Substitutions in a minibinder against a Corynebacterium histidine kinase

The surface covered by this 66-residue binder runs across helices, a short stretch of strand and neighbouring loops of a Corynebacterium histidine kinase, and mixes aromatic, polar and charged side chains. All structures and outcomes here were computed, and none has been checked by experiment.

Target sequence: MQVPEESDTPPLSVQRVRRVLSARQIEYLTAESGDTGVEFDEVTCWISVGADVLTIRADWPGTLPIERLEDVRTLLRRWHAEHYWPTASFGVRDDGSVTVSAQCAYDFESGAADRQIDSAAAMSCAKINELFREVSGL

Starting binder: SREKKLPIARDMFEFYKKRLEEKGSEDVEELSEEMLKKFLEAVDDSDNIQDLYDKLPEIGEEFLSQ

Computed backbone of the complex, before any changes:
Amino acid sequence: MQVPEESDTPPLSVQRVRRVLSARQIEYLTAESGDTGVEFDEVTCWISVGADVLTIRADWPGTLPIERLEDVRTLLRRWHAEHYWPTASFGVRDDGSVTVSAQCAYDFESGAADRQIDSAAAMSCAKINELFREVSGL
Amino acid sequence: SREKKLPIARDMFEFYKKRLEEKGSEDVEELSEEMLKKFLEAVDDSDNIQDLYDKLPEIGEEFLSQ
């Protein structure tokens, strides 16, 4: 029996993400959630597959005191005016410390080629690292 | 729409331009101008955002491979 014509952009899956990383000889972590983590400097970028969406997210490893909240807000506003990826947000913990997180999302409704997965992961990690360097410079 | 496509193309262009610089390519500015032109053509030629995710990396990798 002939398998139906395979798509140039097969469905997204966790196994495909991991296979792409392995082909690049990139070691990855696995979380209890099933997400795949790639370490980049002091940051772990977590890659999630949900339905047809590839999501790469990370948390900035530092914090800032509440007095810096307006500086963070200003930085993120400027970042979003200048960049499509990542989408960044801040949080305030109960002790008043300010946190920053970042996320990239890629809608692969029609599937994705291996090179598209590879490019999305590489670009997302680089852009997140760029944002986090700016945050660290505050 | 073009409004949604341009920010994506800008971010991808910046990513590949940085890779050209990191590679130590000579004439980065000239190559970047050529790459940008092809990115903008791809924006206008693409059917949707998914199409950009296919076309733009292909263009960017072509420039990196030279």

In the starting model, the binder's first helix lay against target Tyr84, Trp85, Met123 and Lys127, and its third reached Tyr106, Phe108, Arg115 and Gln116. Each variant was compared with the reference, meaning the best design up to that point. Substitutions always refer to the binder.

1. F15I was predicted to bind about as well as the reference. In the first helix, Phe15 had rested on target Met123 and Ala126. The smaller, still hydrophobic isoleucine met Ala122 and Met123 in a shifted pose, where binder Arg19 gained a salt bridge to target Asp118 and binder Asp11 lost some loop contacts. It was not kept.

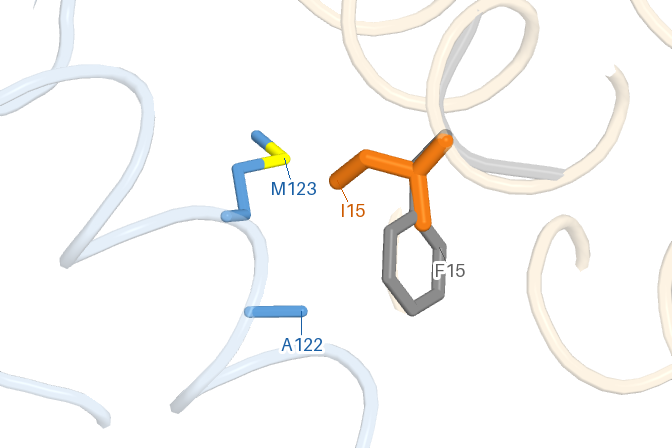
F15I beside target Ala122 and Met123, with the old binder laid onto the new pose, the old side chain gray, the new one orange and target residues blue. These views use one predicted model apiece and draw its polar contacts as dashes; the text goes by what most predictions agree on, which may be fewer bonds.

2. Computationally, the binder carrying Y53W compared unfavorably with the reference. Tyr53, in the third helix, had nestled against target Trp85, Tyr106 and Phe108. The variant could not be placed reliably, perhaps because tryptophan's double ring was too bulky for that aromatic cluster.

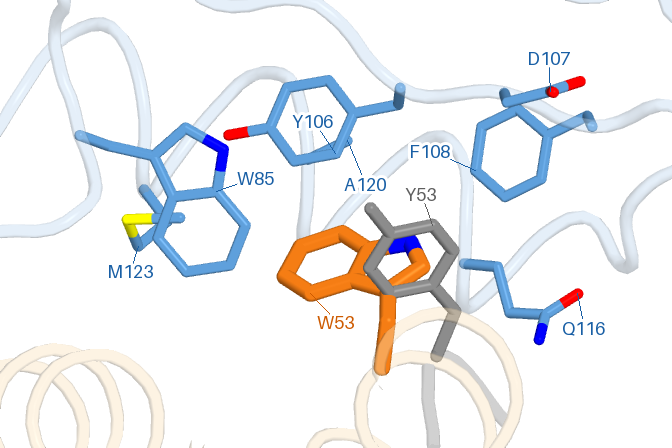
Y53W among target Trp85, Tyr106, Phe108 and Gln116.

3. If tested, R10K with Y53I should come out level with the reference. Binder position 10 stayed positive and peripheral. Ile53 touched target Tyr84 and Trp85 but gave up Tyr106 and Phe108, suggesting that a smaller hydrophobic residue could serve there. Neither substitution was retained.

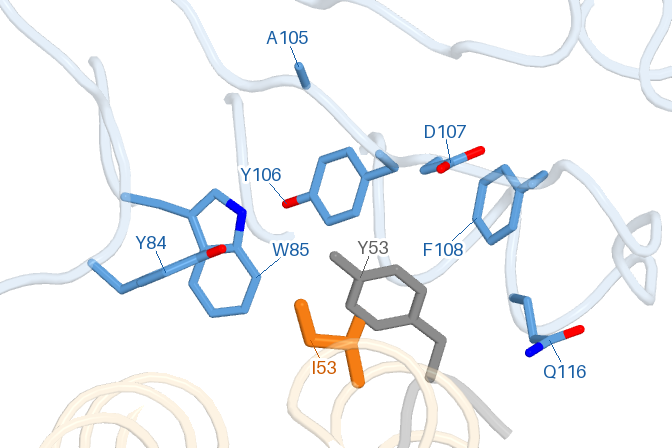
Y53I with target Tyr84, Trp85, Tyr106 and Phe108.

4. The R10N and Q50L variant was a weaker predicted binder, with no dependable pose. Arg10 had only grazed the target, whereas Gln50 had hydrogen-bonded to the backbone of target Gly111. Leucine's side chain cannot make that bond, a plausible cost, although the substitutions were not separated.

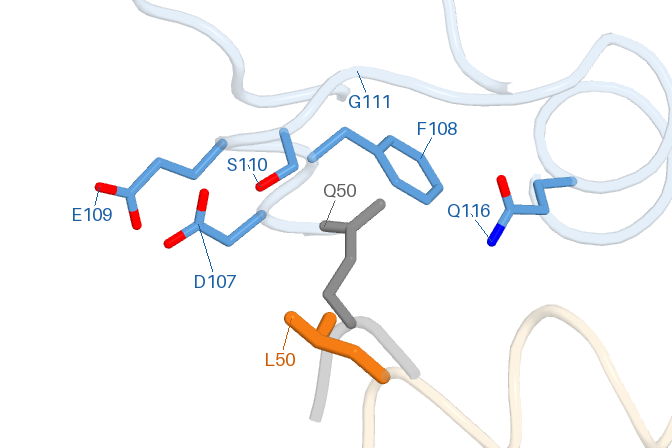
Q50L beside the target segment from Asp107 to Gly111.

5. Y16E with R19F also compared unfavorably in the calculation, and its placement was uncertain. Tyr16 and Arg19 had merely brushed target Ser119 and Ala122, so their contacts did not explain the result.

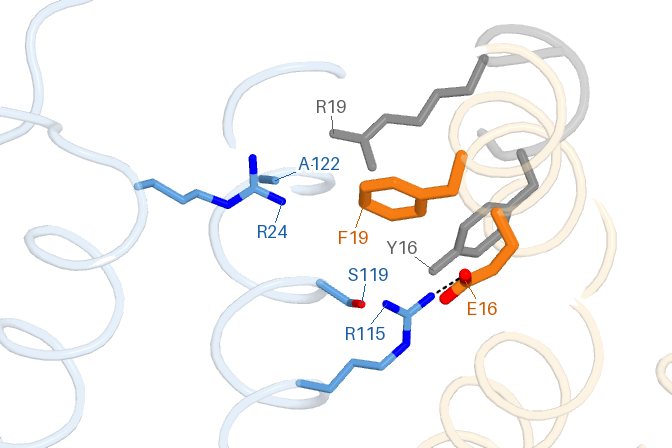
Y16E and R19F near target Arg24, Arg115, Ser119 and Ala122.

6. R10Y with D11W would be expected to fall behind the reference. Asp11 had hydrogen-bonded to the backbone of target Tyr84 and Trp85 and formed a salt bridge with Lys127. No reliable pose emerged; a large ring in this polar site seemed a likelier cause than the change at peripheral position 10.

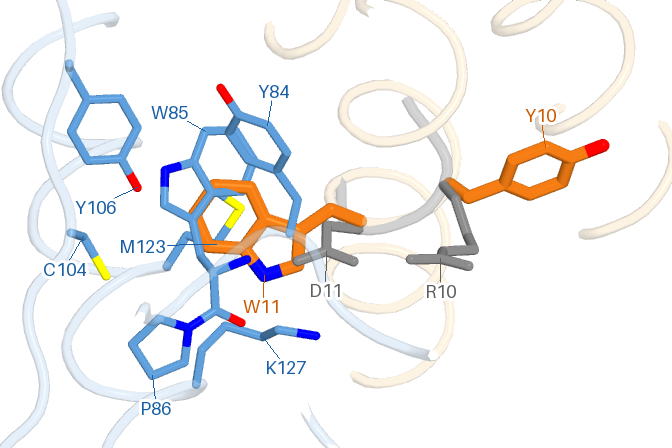
D11W and R10Y laid onto the earlier pose, with target Tyr84, Trp85 and Lys127.

7. I8M made a stronger predicted binder and became the reference. Like isoleucine, Met8 lay against target Tyr84 and Trp85, but its longer, flexible chain may have fitted those rings better. Nearby, binder Pro7 and Asp11 gained contacts with target His83, and binder Ile49 reached Tyr84, while binder Lys18 lost its salt bridge to target Glu130.

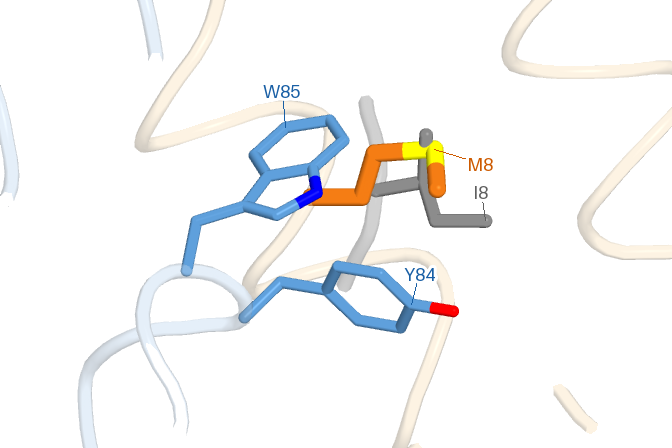
I8M against target Tyr84 and Trp85.

8. In the calculation, K4R bound comparably to the reference. Lys4 had scarcely reached target Tyr84, and arginine hydrogen-bonded to it. That extra bond at the rim brought no evident benefit, so lysine stayed.

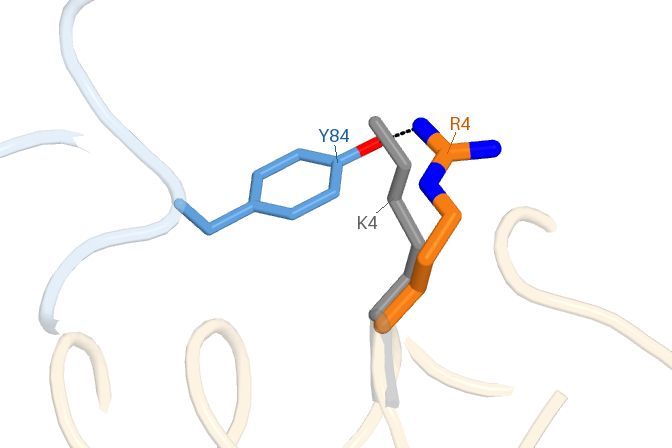
K4R next to target Tyr84.

9. M8F with F15K should, if tested, come out far behind the reference. The model settled on no clear pose. Phenylalanine put a rigid ring where Met8 had fitted target Tyr84 and Trp85, and lysine put a charge where Phe15 had covered nonpolar Ala122 and Met123. Either could have been responsible.

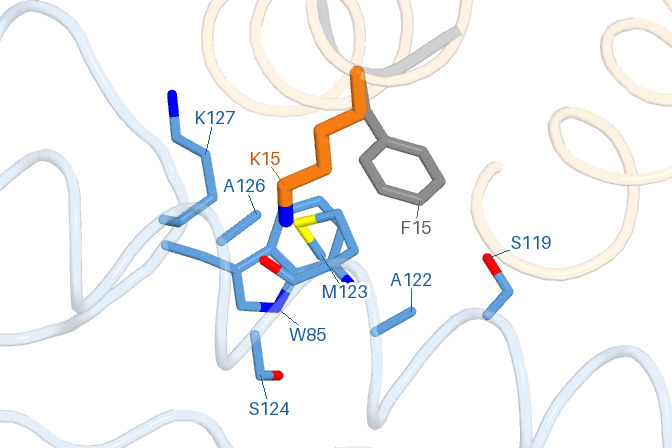
F15K laid onto the earlier pose, near target Ala122, Met123 and Lys127.

10. The F15K and E58D variant was a much weaker predicted binder, again without a reliable pose. Shortening Glu58 may have disturbed its salt bridge with target Arg115. Still, two large losses sharing Lys15 suggested that this hydrophobic patch, close to target Lys127, did not suit a positive charge.

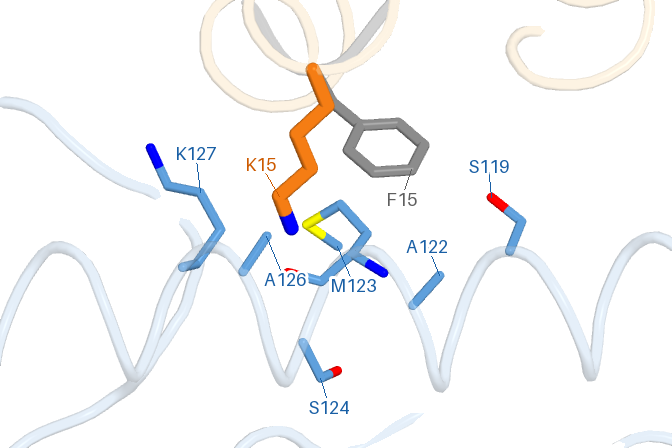
F15K overlaid on the earlier pose, with target Ser119, Ala122, Met123 and Ala126.

11. Computationally, D11H with F15M compared very unfavorably with the reference, and its position on the target was unresolved. Methionine preserved the hydrophobic character of Phe15. Histidine removed Asp11's charge and brought a ring into its hydrogen-bonding site at target His83, Tyr84 and Trp85, making it the likelier, though unproven, cause.

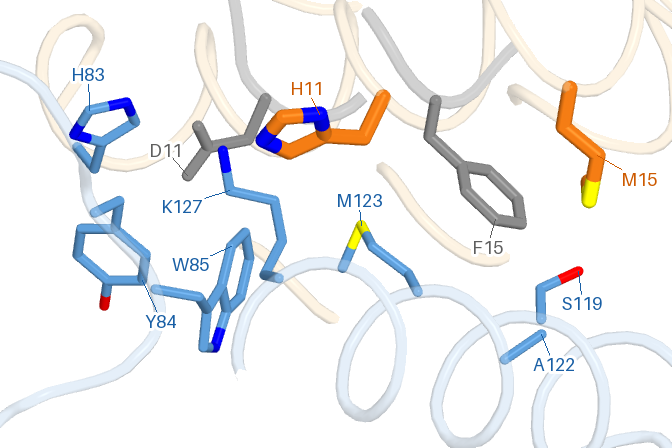
D11H and F15M with target His83, Tyr84, Trp85, Met123 and Lys127.

12. Y53F with D54E would be expected to finish level with the reference. Phe53 lost tyrosine's hydrogen bond to the backbone of target Gln116, but kept the aromatic contacts and added Ser119 and Ala120. Glu54 leaned on Gln116, which Asp54 had hardly reached. The gains and losses may have balanced, and the pair was not adopted.

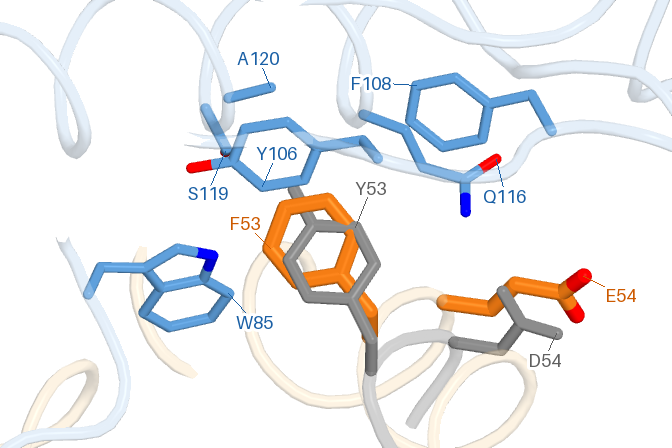
Y53F and D54E near target Trp85, Tyr106, Phe108 and Gln116.

13. The Q50R and P57E variant was a much stronger predicted binder and became the reference. Arg50 kept glutamine's hydrogen bond to the backbone of target Asp107 and also lay against Phe108. Pro57 had only skimmed target Ser119, whereas Glu57 contacted Arg115 and Gln116 and formed a salt bridge with Arg115. Removing proline may also have steadied the third helix. Neither substitution could be credited alone.

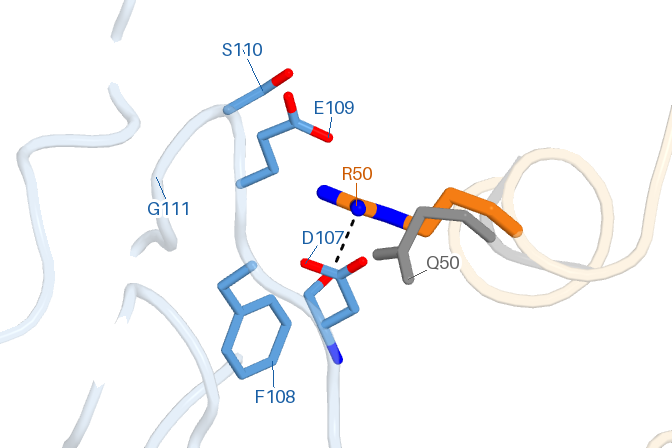
Q50R along target Asp107, Phe108, Glu109, Ser110 and Gly111.

14. The binder carrying D11S bound comparably to the reference in the model and was not kept. Serine lost the salt bridge to target Lys127 and the bond to His83, but retained a hydrogen bond to the Tyr84 backbone and contact with Trp85. Small size and hydrogen bonding therefore seemed more important here than charge.

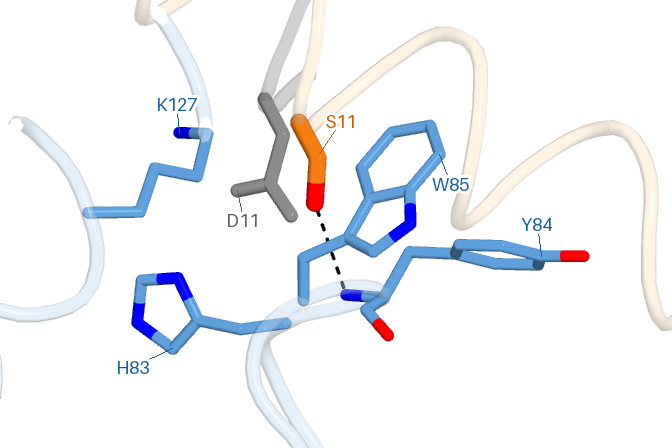
D11S with target His83, Tyr84, Trp85 and Lys127.

15. If tested, I49E should come out even with the reference. Glutamate maintained isoleucine's contact with target Tyr84 and added a hydrogen bond to it, suggesting that this edge of the ring accepted polar and nonpolar neighbours alike. Ile49 was retained.

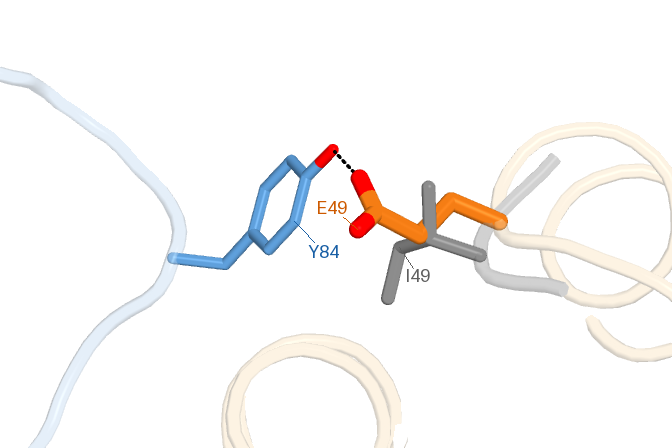
I49E beside target Tyr84.

16. M12E with R19D gave a far weaker predicted binder that could not be positioned with confidence. Met12 had lain against target Trp85 and Met123, where burying a carboxylate would probably be costly. Arg19, although near target Arg24, had formed a salt bridge with Asp118, which aspartate could repel. Both may have contributed.

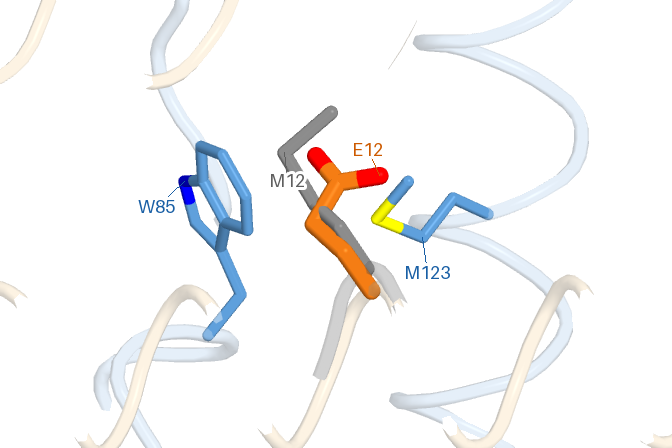
M12E near target Trp85 and Met123.

17. Computationally, Y53F with E61S compared favorably with the reference and was adopted. Phe53 kept the contacts with target Trp85, Tyr106 and Phe108 and added Gln116. Ser61 hydrogen-bonded to target Arg115, which Glu61 had simply rested against, and binder Tyr16 and Glu57 gained hydrogen bonds to target Ser119. Y53F had brought no gain in variant 12, but with a different partner and reference, so its share remained unclear.

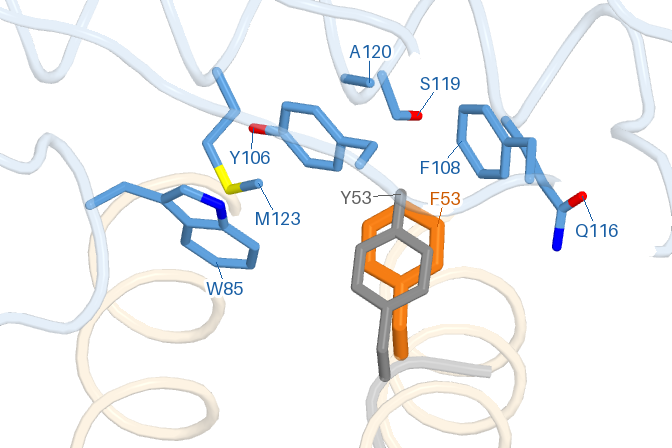
Y53F among target Trp85, Tyr106, Phe108, Gln116 and Ser119.

This last variant was the best overall, carrying I8M, Q50R, Y53F, P57E and E61S. Its modelled interface was confident, and it was predicted to bind far better than the starting design.

Final binder: SREKKLPMARDMFEFYKKRLEEKGSEDVEELSEEMLKKFLEAVDDSDNIRDLFDKLEEIGSEFLSQ

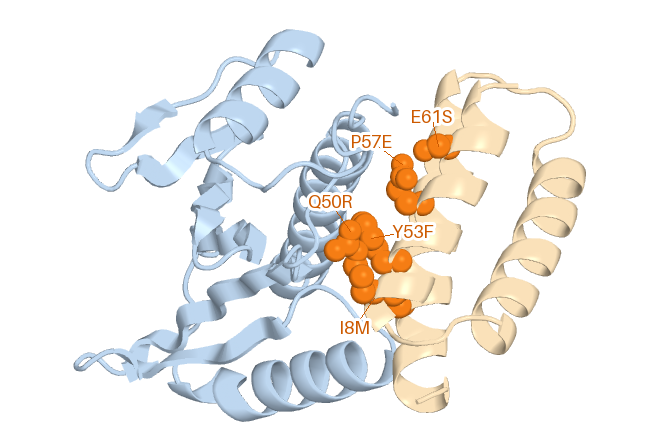
The final complex, with the target pale blue, the binder pale orange and side chains that differ from the start as orange spheres.

For this target, the predictions favored a hydrophobic centre with polar contacts around it. On the binder's first helix, that meant methionine at 8 against target Tyr84 and Trp85, methionine at 12 against Trp85 and Met123, and phenylalanine or isoleucine at 15 over Ala122 and Met123. Position 11 suited a small hydrogen-bonding residue, aspartate or serine, facing the Tyr84 backbone.

On the third helix, they favored phenylalanine at 53 in the target's aromatic cluster, with tyrosine or isoleucine also accommodated. Arginine at 50 along target Asp107 to Gly111 was favored together with glutamate at 57 beside Arg115, and the best design added serine at 61.

The predictions argued against tryptophan at 53 and, less certainly because these came in paired substitutions, against rings at 8 or 11, charges at 12 or 15, and leucine at 50. Extra hydrogen bonds to target Tyr84 from positions 4 and 49 brought no predicted gain.